The starting design was a nanobody directed at a cyclase from Actinomycetota. It sat against a target helix and the neighbouring loops, using mainly CDR2, CDR3 and part of its framework.

Target sequence: MTDHASQRVLIEASPEECFQTVIDVESYPDWIDDIKEAKIVAFDDDGRAGDAIFRSAAMGRSSTYTLRYSYGSNPLRVAWRLLEGDIMRRMDGEYEFSEVEGQPGVSQVHYHLEVDLLVRLPSFVKRRVEAKIVHSAVEDLKSRIESASRSSEGSESQPPLMT

Starting nanobody: EVQLQASGGGLVQPGGSLRLSCAASGITLSLYVVSWYRQAPGKQREVVATILPGGEAFYQDSVEGRFTISRDMAKNTVYLQMNSLKPEDTAVYFCNAQTADRDYREYWGQGTQVTVSS

The two are predicted to dock like this:
Amino acid sequence: MTDHASQRVLIEASPEECFQTVIDVESYPDWIDDIKEAKIVAFDDDGRAGDAIFRSAAMGRSSTYTLRYSYGSNPLRVAWRLLEGDIMRRMDGEYEFSEVEGQPGVSQVHYHLEVDLLVRLPSFVKRRVEAKIVHSAVEDLKSRIESASRSSEGSESQPPLMT
Amino acid sequence: EVQLQASGGGLVQPGGSLRLSCAASGITLSLYVVSWYRQAPGKQREVVATILPGGEAFYQDSVEGRFTISRDMAKNTVYLQMNSLKPEDTAVYFCNAQTADRDYREYWGQGTQVTVSS
């Protein structure tokens, strides 16, 4: 039984812009609905997050977990492993960022996630939860980056209308 | 001390509806992962619907669109509304509650018979 989820999305920003957004871990509560707090508790030698603690609203309850990050540069890559979680045994994943041939300023972002919960869930529930998490993660990232890119590019500054 | 009491089964014609109830004492159901399982004669018990503590619901493919799991927190009760019933839905239905944390506990209710026949 192979249990992992992945998604690819095109984002109108460079791989470096996508990477910088993902490594800004303490900003996650600003744009990821389920994450309520994010705190870097150790930095690596380059000043990036080494370990970070998150509090999220998962499965209708507050859940706290700690991730250890690692980074790659060709291709640009952000990976993490679960160190500790109150309802998770595994939450390992990665983003990989690459240019789209012939389309400067557009990136292909590939997201992988492996989740293993301490709570026993029926397999169909687990599969659907995993797919939802992955889909939401890439859609939220795309929305965040493309809003910021509009401001940086000096193009149309009108954000999506909200009520 | 913990009790889950499933009720609401019965005999119904194809296309009909039933609502199952799972009332709990000794625990607060809204803090649990609550599932309805069913077991047909000669078959293994299978999950048909699950509701998480946050209220999100999931359904097995064969019942999606026909069954709805819901809850009433004031009555400490979880329901399974079963519409468009088919003969293949004939089974004993069980409710199950399990903890949503690392201190795993699991409770089962008694079964309630659902029979769909013409």

Residues are numbered sequentially along each chain, not by an antibody scheme. Binder Thr50 and Phe58 rested on the hydrophobic side of the helix, around target Val125, while binder Glu56 formed a salt bridge with target Lys132, and binder Asp61 and Glu64 did so with Arg128. Binder Leu52 and Pro53 touched target Met59, and CDR3 lay among the loops bearing target Arg61, Asp86 and Arg120.

All structures and effects described here came from computation, and none was measured experimentally. Each step applied its swaps to the best design so far, called the reference.

## Step 1: Positions 100 and 101

Ala100Tyr and Asp101Tyr, both in CDR3, were together predicted to stabilize the complex. Ala100 had offered only a backbone hydrogen bond to target Arg61. Tyr100 lay against target Met59, Arg61 and Val119 and hydrogen-bonded to the Met59 backbone, while its own backbone paired with that of Arg120. Tyr101 traded a salt bridge with target Arg61 for contact with Ile87 and a hydrogen bond to the Asp86 backbone.

Tyrosine can cover nonpolar surface and hydrogen-bond at once, which plausibly suited these loops, though the credit could not be divided. This design became the reference.

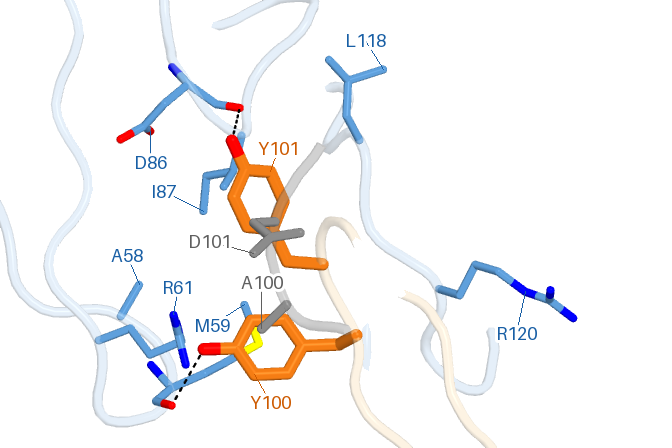
Ala100Tyr and Asp101Tyr near target Met59, Arg61, Asp86 and Ile87, with old side chains gray, new ones orange and target residues blue. These views use one predicted model apiece and draw its polar contacts as dashes; a bond that most other predictions lack is treated as absent in the text.

## Step 2: Positions 50 and 100

Predicted binding was weaker with Thr50Ile and Tyr100Asp. In CDR2, Ile50 touched target Pro122, whereas threonine had touched Val125. Asp100 gained a salt bridge with target Arg61 and met Ile87 and Val119, but lost the links to Met59 and Arg120. The new charge pair apparently did not repay these losses, although either swap could have been responsible. Neither was kept.

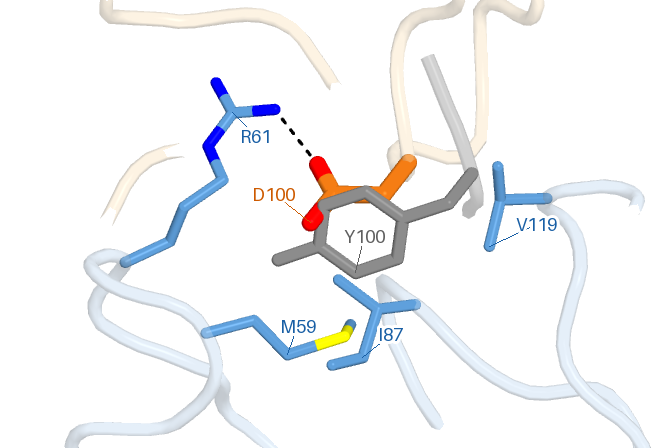
Tyr100Asp with target Met59, Arg61, Ile87 and Val119, the old binder overlaid on the new pose.

## Step 3: Position 53

Pro53Gln left predicted binding essentially unchanged. This CDR2 proline had rested against target Met59, which the glutamine only grazed. That contact therefore seemed to contribute little, and the reference retained proline.

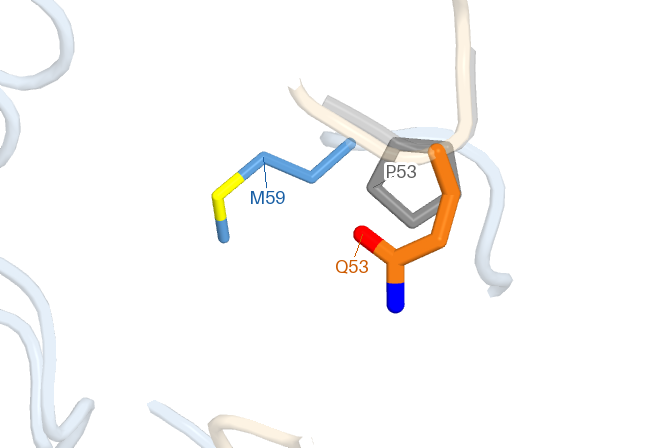
Pro53Gln beside target Met59.

## Step 4: Positions 35 and 104

Ser35Ile and Tyr104Gln were jointly predicted to destabilize the complex. Ile35, in CDR1, made real contact with target Pro122, which serine had scarcely reached. In CDR3, Gln104 hydrogen-bonded to target Arg120 where tyrosine had lain against it. Meanwhile, binder Gln98 and Tyr100 both lost their hydrogen bonds to the Arg120 backbone. Loosening the hold on that loop may have outweighed the new contacts, and the pair was dropped.

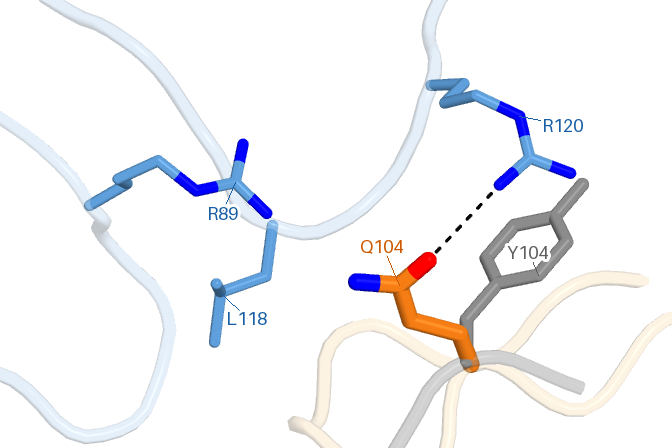
Tyr104Gln with target Arg89, Leu118 and Arg120, the old binder superimposed on the new pose.

## Step 5: Positions 52 and 104

Combining Leu52Thr with Tyr104Trp weakened predicted binding. Both positions kept their target partners, Met59 for Thr52 and Arg120 for Trp104. However, binder Tyr100 exchanged its hydrogen bond to the Met59 backbone for one to target Arg61, and binder Glu56 no longer leaned on target Lys132. These modest shifts did not clearly explain the result, and the reference stood.

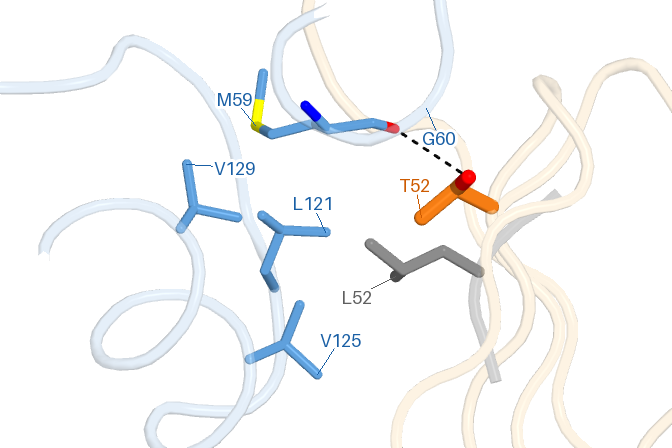
Leu52Thr among target Met59, Gly60, Leu121, Val125 and Val129.

## Step 6: Position 35

Ser35Lys was predicted to destabilize the complex severely. Serine had sat just within reach of target Pro122, but with lysine no reliable binding pose emerged. A long, charged side chain probably found neither room nor a partner beside this nonpolar residue. Serine stayed.

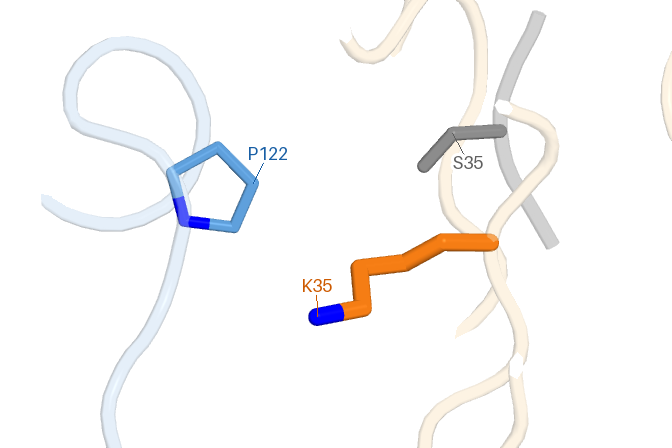
Ser35Lys near target Pro122.

## Step 7: Position 100

With Tyr100His, predicted binding was weaker. Histidine kept the contact with target Val119 but lost those with Met59 and Arg61, along with the backbone pairing to Arg120. Its shorter side chain seemed unable to span the two target loops as tyrosine had, so aromatic character alone was apparently insufficient. The swap was discarded.

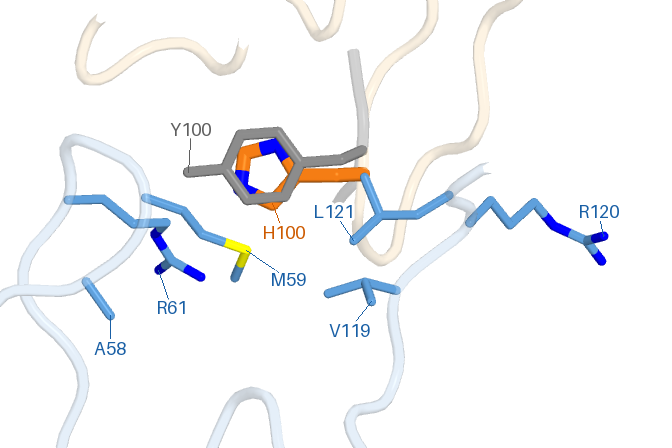
Tyr100His with target Met59, Arg61, Val119 and Arg120.

## Step 8: Position 100

Tyr100Asp, this time alone, was predicted to destabilize the complex. Aspartate touched target Arg61 and formed a salt bridge with it, but gave up Met59, Val119 and Arg120. This swap could thus produce a loss without the Thr50Ile of step 2. Charged groups pay a price for shedding water, and one salt bridge probably could not replace the tyrosine's broad contact. Tyr100 remained.

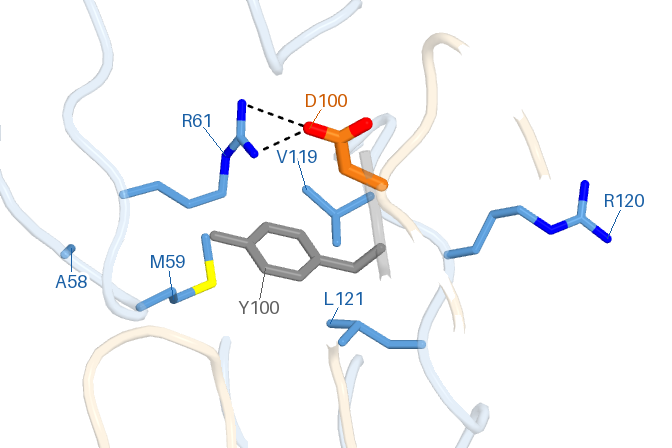
Tyr100Asp with target Met59, Arg61, Val119 and Arg120.

## Step 9: Positions 58 and 101

Phe58Val with Tyr101Arg made predicted binding far weaker, and the complex could not be modelled with confidence. In the reference, CDR2's Phe58 covered target Val125, Arg128 and Val129, while Tyr101 engaged Asp86 and Ile87. Valine would cover less of the helix, and arginine would bring positive charge near target Arg61. Either might have done the damage, and both were rejected.

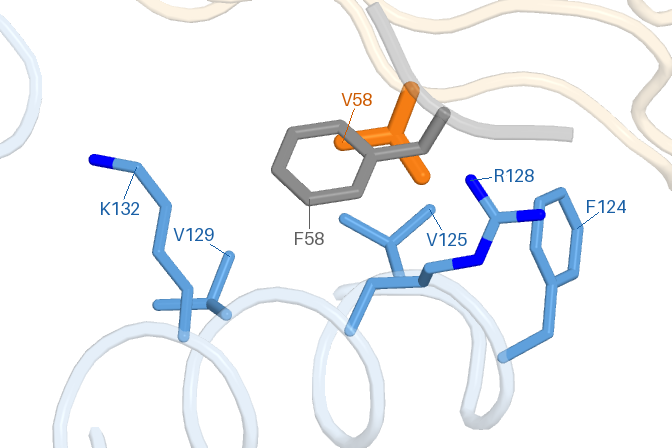
Phe58Val facing target Phe124, Val125, Arg128, Val129 and Lys132.

## Step 10: Positions 58 and 98

A large destabilization was predicted for Phe58Met with Gln98Leu, again with no dependable pose. Methionine is hydrophobic but lacks the flat, rigid ring that had lain on the target helix. In CDR3, leucine could not reproduce Gln98's hydrogen bond to the target Arg120 backbone. Together with step 9, this suggested that Phe58 mattered, although it was never changed alone. The reference was retained.

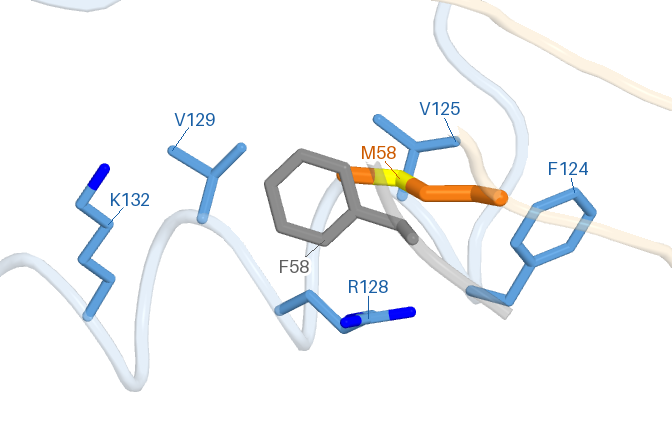
Phe58Met facing target Phe124, Val125, Arg128, Val129 and Lys132.

## Step 11: Position 59

Tyr59Ala, in CDR2, strengthened predicted binding. This position hydrogen-bonded to target Arg128 through its backbone, so the bond survived removal of the ring. Next door, binder Phe58 gained contact with target Phe124, while binder Glu56 lost its close packing against target Lys132. The smaller residue may have let the segment settle better on the helix. Ala59 entered the reference.

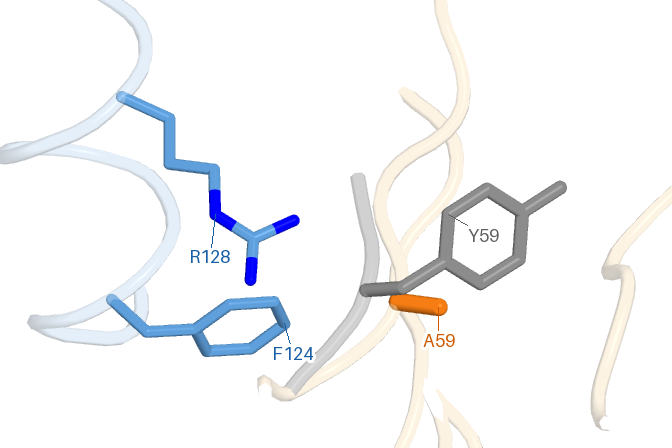
Tyr59Ala with target Phe124 and Arg128.

## Step 12: Positions 54 and 101

Predicted binding was much stronger with Gly54Leu and Tyr101Asp. In CDR2, Gly54 had only brushed target Met59 and Gly60. Leu54 nestled against target Ala57, Gly60 and Arg61 and made a backbone-to-backbone hydrogen bond with Gly60. Binder Leu52 also picked up target Gly60 and Val125, and binder Pro53 reached Arg61.

Asp101, a return to the starting residue, surrendered the tyrosine's contacts with target Arg61, Asp86 and Ile87 and hardly met the target at all. Binder Tyr100 lost its backbone pairing with target Arg120. The contacts pointed to leucine filling unused surface as the likelier cause, but the swaps were not separated. Both were carried forward.

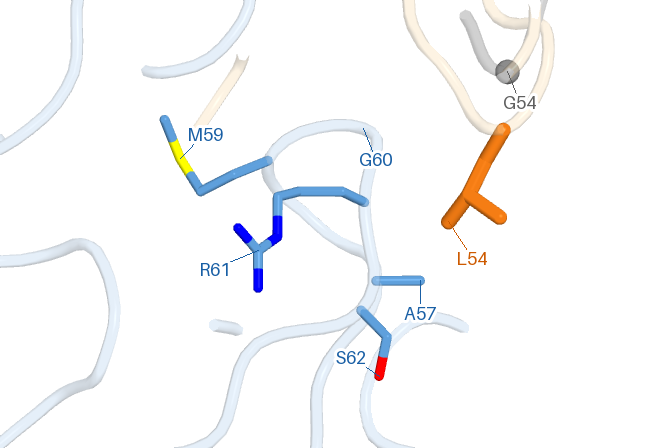
Gly54Leu with target Ala57, Met59, Gly60, Arg61 and Ser62.

## Step 13: Positions 54 and 101

Leu54Ile and Asp101Glu were predicted to destabilize the complex. Ile54 preserved the backbone bond to target Gly60 and the contacts with Gly60 and Arg61, but missed Ala57. Glu101 stayed as peripheral as aspartate. Isoleucine branches closer to the backbone than leucine, so a poorer fit at 54 was a plausible explanation, though an unproven one. Neither swap was adopted.

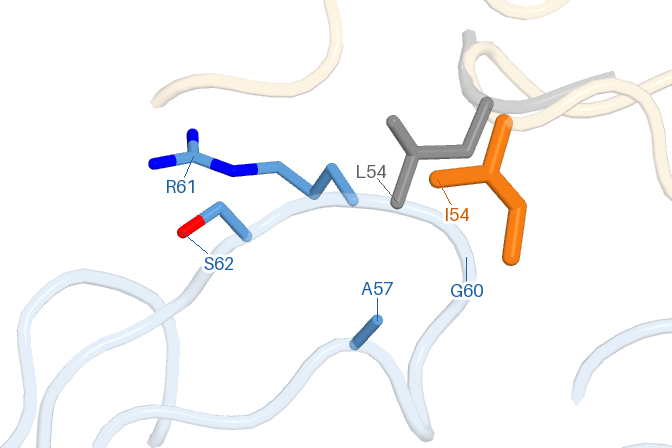
Leu54Ile with target Ala57, Gly60, Arg61 and Ser62.

## Step 14: Positions 52 and 101

Leu52Phe with Asp101Pro sharply weakened predicted binding and yielded no trustworthy pose. Leu52 had fitted between target Gly60 and Val125, where a bulkier ring might have been crowded. Asp101 had little contact to lose, but proline restricts the backbone and could have displaced the adjacent Tyr100. The reference did not change.

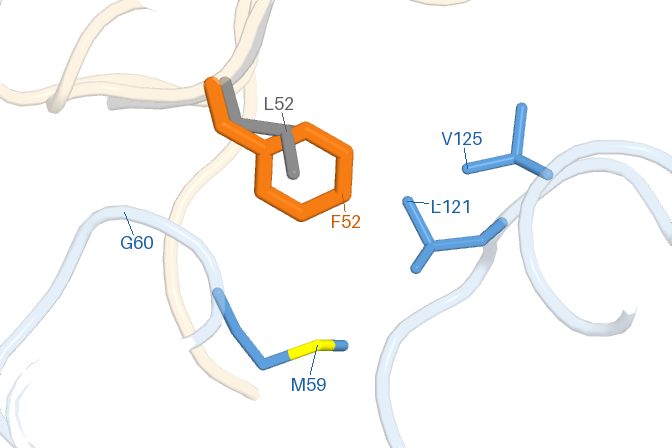
Leu52Phe among target Met59, Gly60, Leu121 and Val125.

## Step 15: Position 100

Tyr100Leu gave weaker predicted binding. Leucine retained the tyrosine's contacts with target Arg61, Val119 and Leu121 and the backbone hydrogen bond to Arg61, yet it neither touched Met59 nor bonded to its backbone. Binder Arg102 also lost its hydrogen bonds to the backbone of target Gly85 and Asp86. Hydrophobic bulk seemed to do only part of the job, and tyrosine was kept.

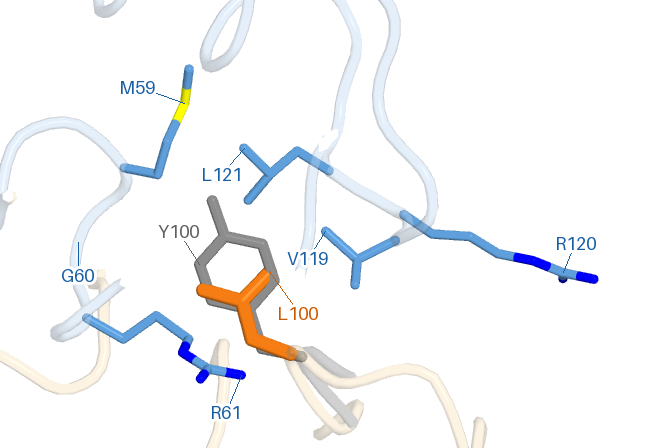
Tyr100Leu with target Met59, Arg61, Val119 and Leu121.

## Step 16: Positions 50 and 100

Thr50Ser and Tyr100Ser were predicted to destabilize the complex greatly. Ser50 touched target Phe124 instead of Val125, and Ser100 kept only the backbone hydrogen bond to target Arg61. Binder Val33 also lost target Leu121, and binder Phe58 lost Val129. Shrinking both side chains probably stripped away too much nonpolar contact, and the pair was set aside.

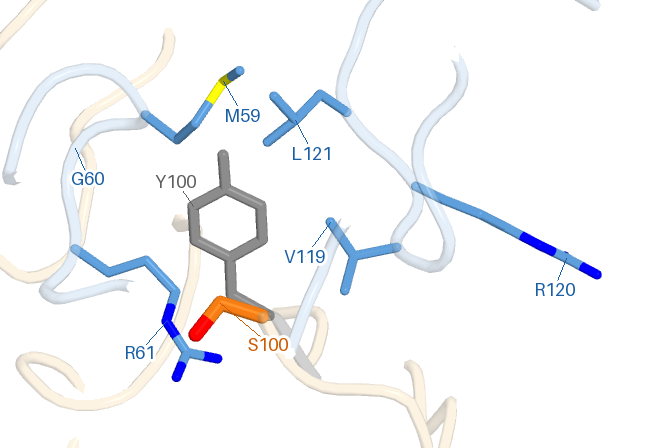
Tyr100Ser with target Met59, Arg61, Val119 and Leu121.

## The resulting design

The best design was the reference from step 12, which differed from the start by Gly54Leu, Tyr59Ala and Ala100Tyr. Its interface was modelled with confidence, and its predicted binding was much stronger than the starting design's.

Final nanobody: EVQLQASGGGLVQPGGSLRLSCAASGITLSLYVVSWYRQAPGKQREVVATILPLGEAFAQDSVEGRFTISRDMAKNTVYLQMNSLKPEDTAVYFCNAQTYDRDYREYWGQGTQVTVSS

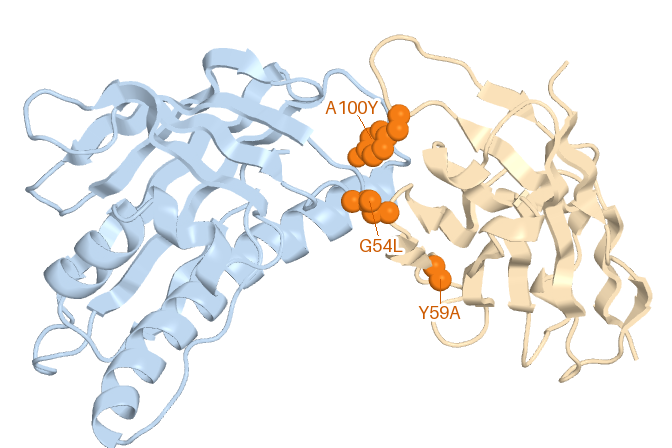
The whole final complex, with the target pale blue, the binder pale orange and side chains that differ from the start as orange spheres.

## What this target wanted

The predictions favored shaped, largely nonpolar contact with the target loops. The clearest case was binder Tyr100, which spanned target Met59 and Val119 and hydrogen-bonded to the Met59 backbone. Histidine, aspartate and leucine each fell short there. Paired swaps also supported Leu54 against target Ala57, Gly60 and Arg61, with Leu52, Thr50 and the ring of Phe58 around target Val125.

Polar contacts surrounded this core. Binder Gln98 and Tyr104 held target Arg120, and binder Arg102 bonded to the backbone of target Gly85 and Asp86. Binder Glu56, Asp61 and Glu64, never varied, met the positive charges of the helix. Position 59 worked through its backbone and did better as alanine, while position 101 needed little direct contact.

The predictions argued against lysine at 35 and against trading Tyr100 for a salt bridge. Less certainly, since these came in pairs, they also disfavored removing the ring at 58, enlarging 52, and placing proline or arginine at 101.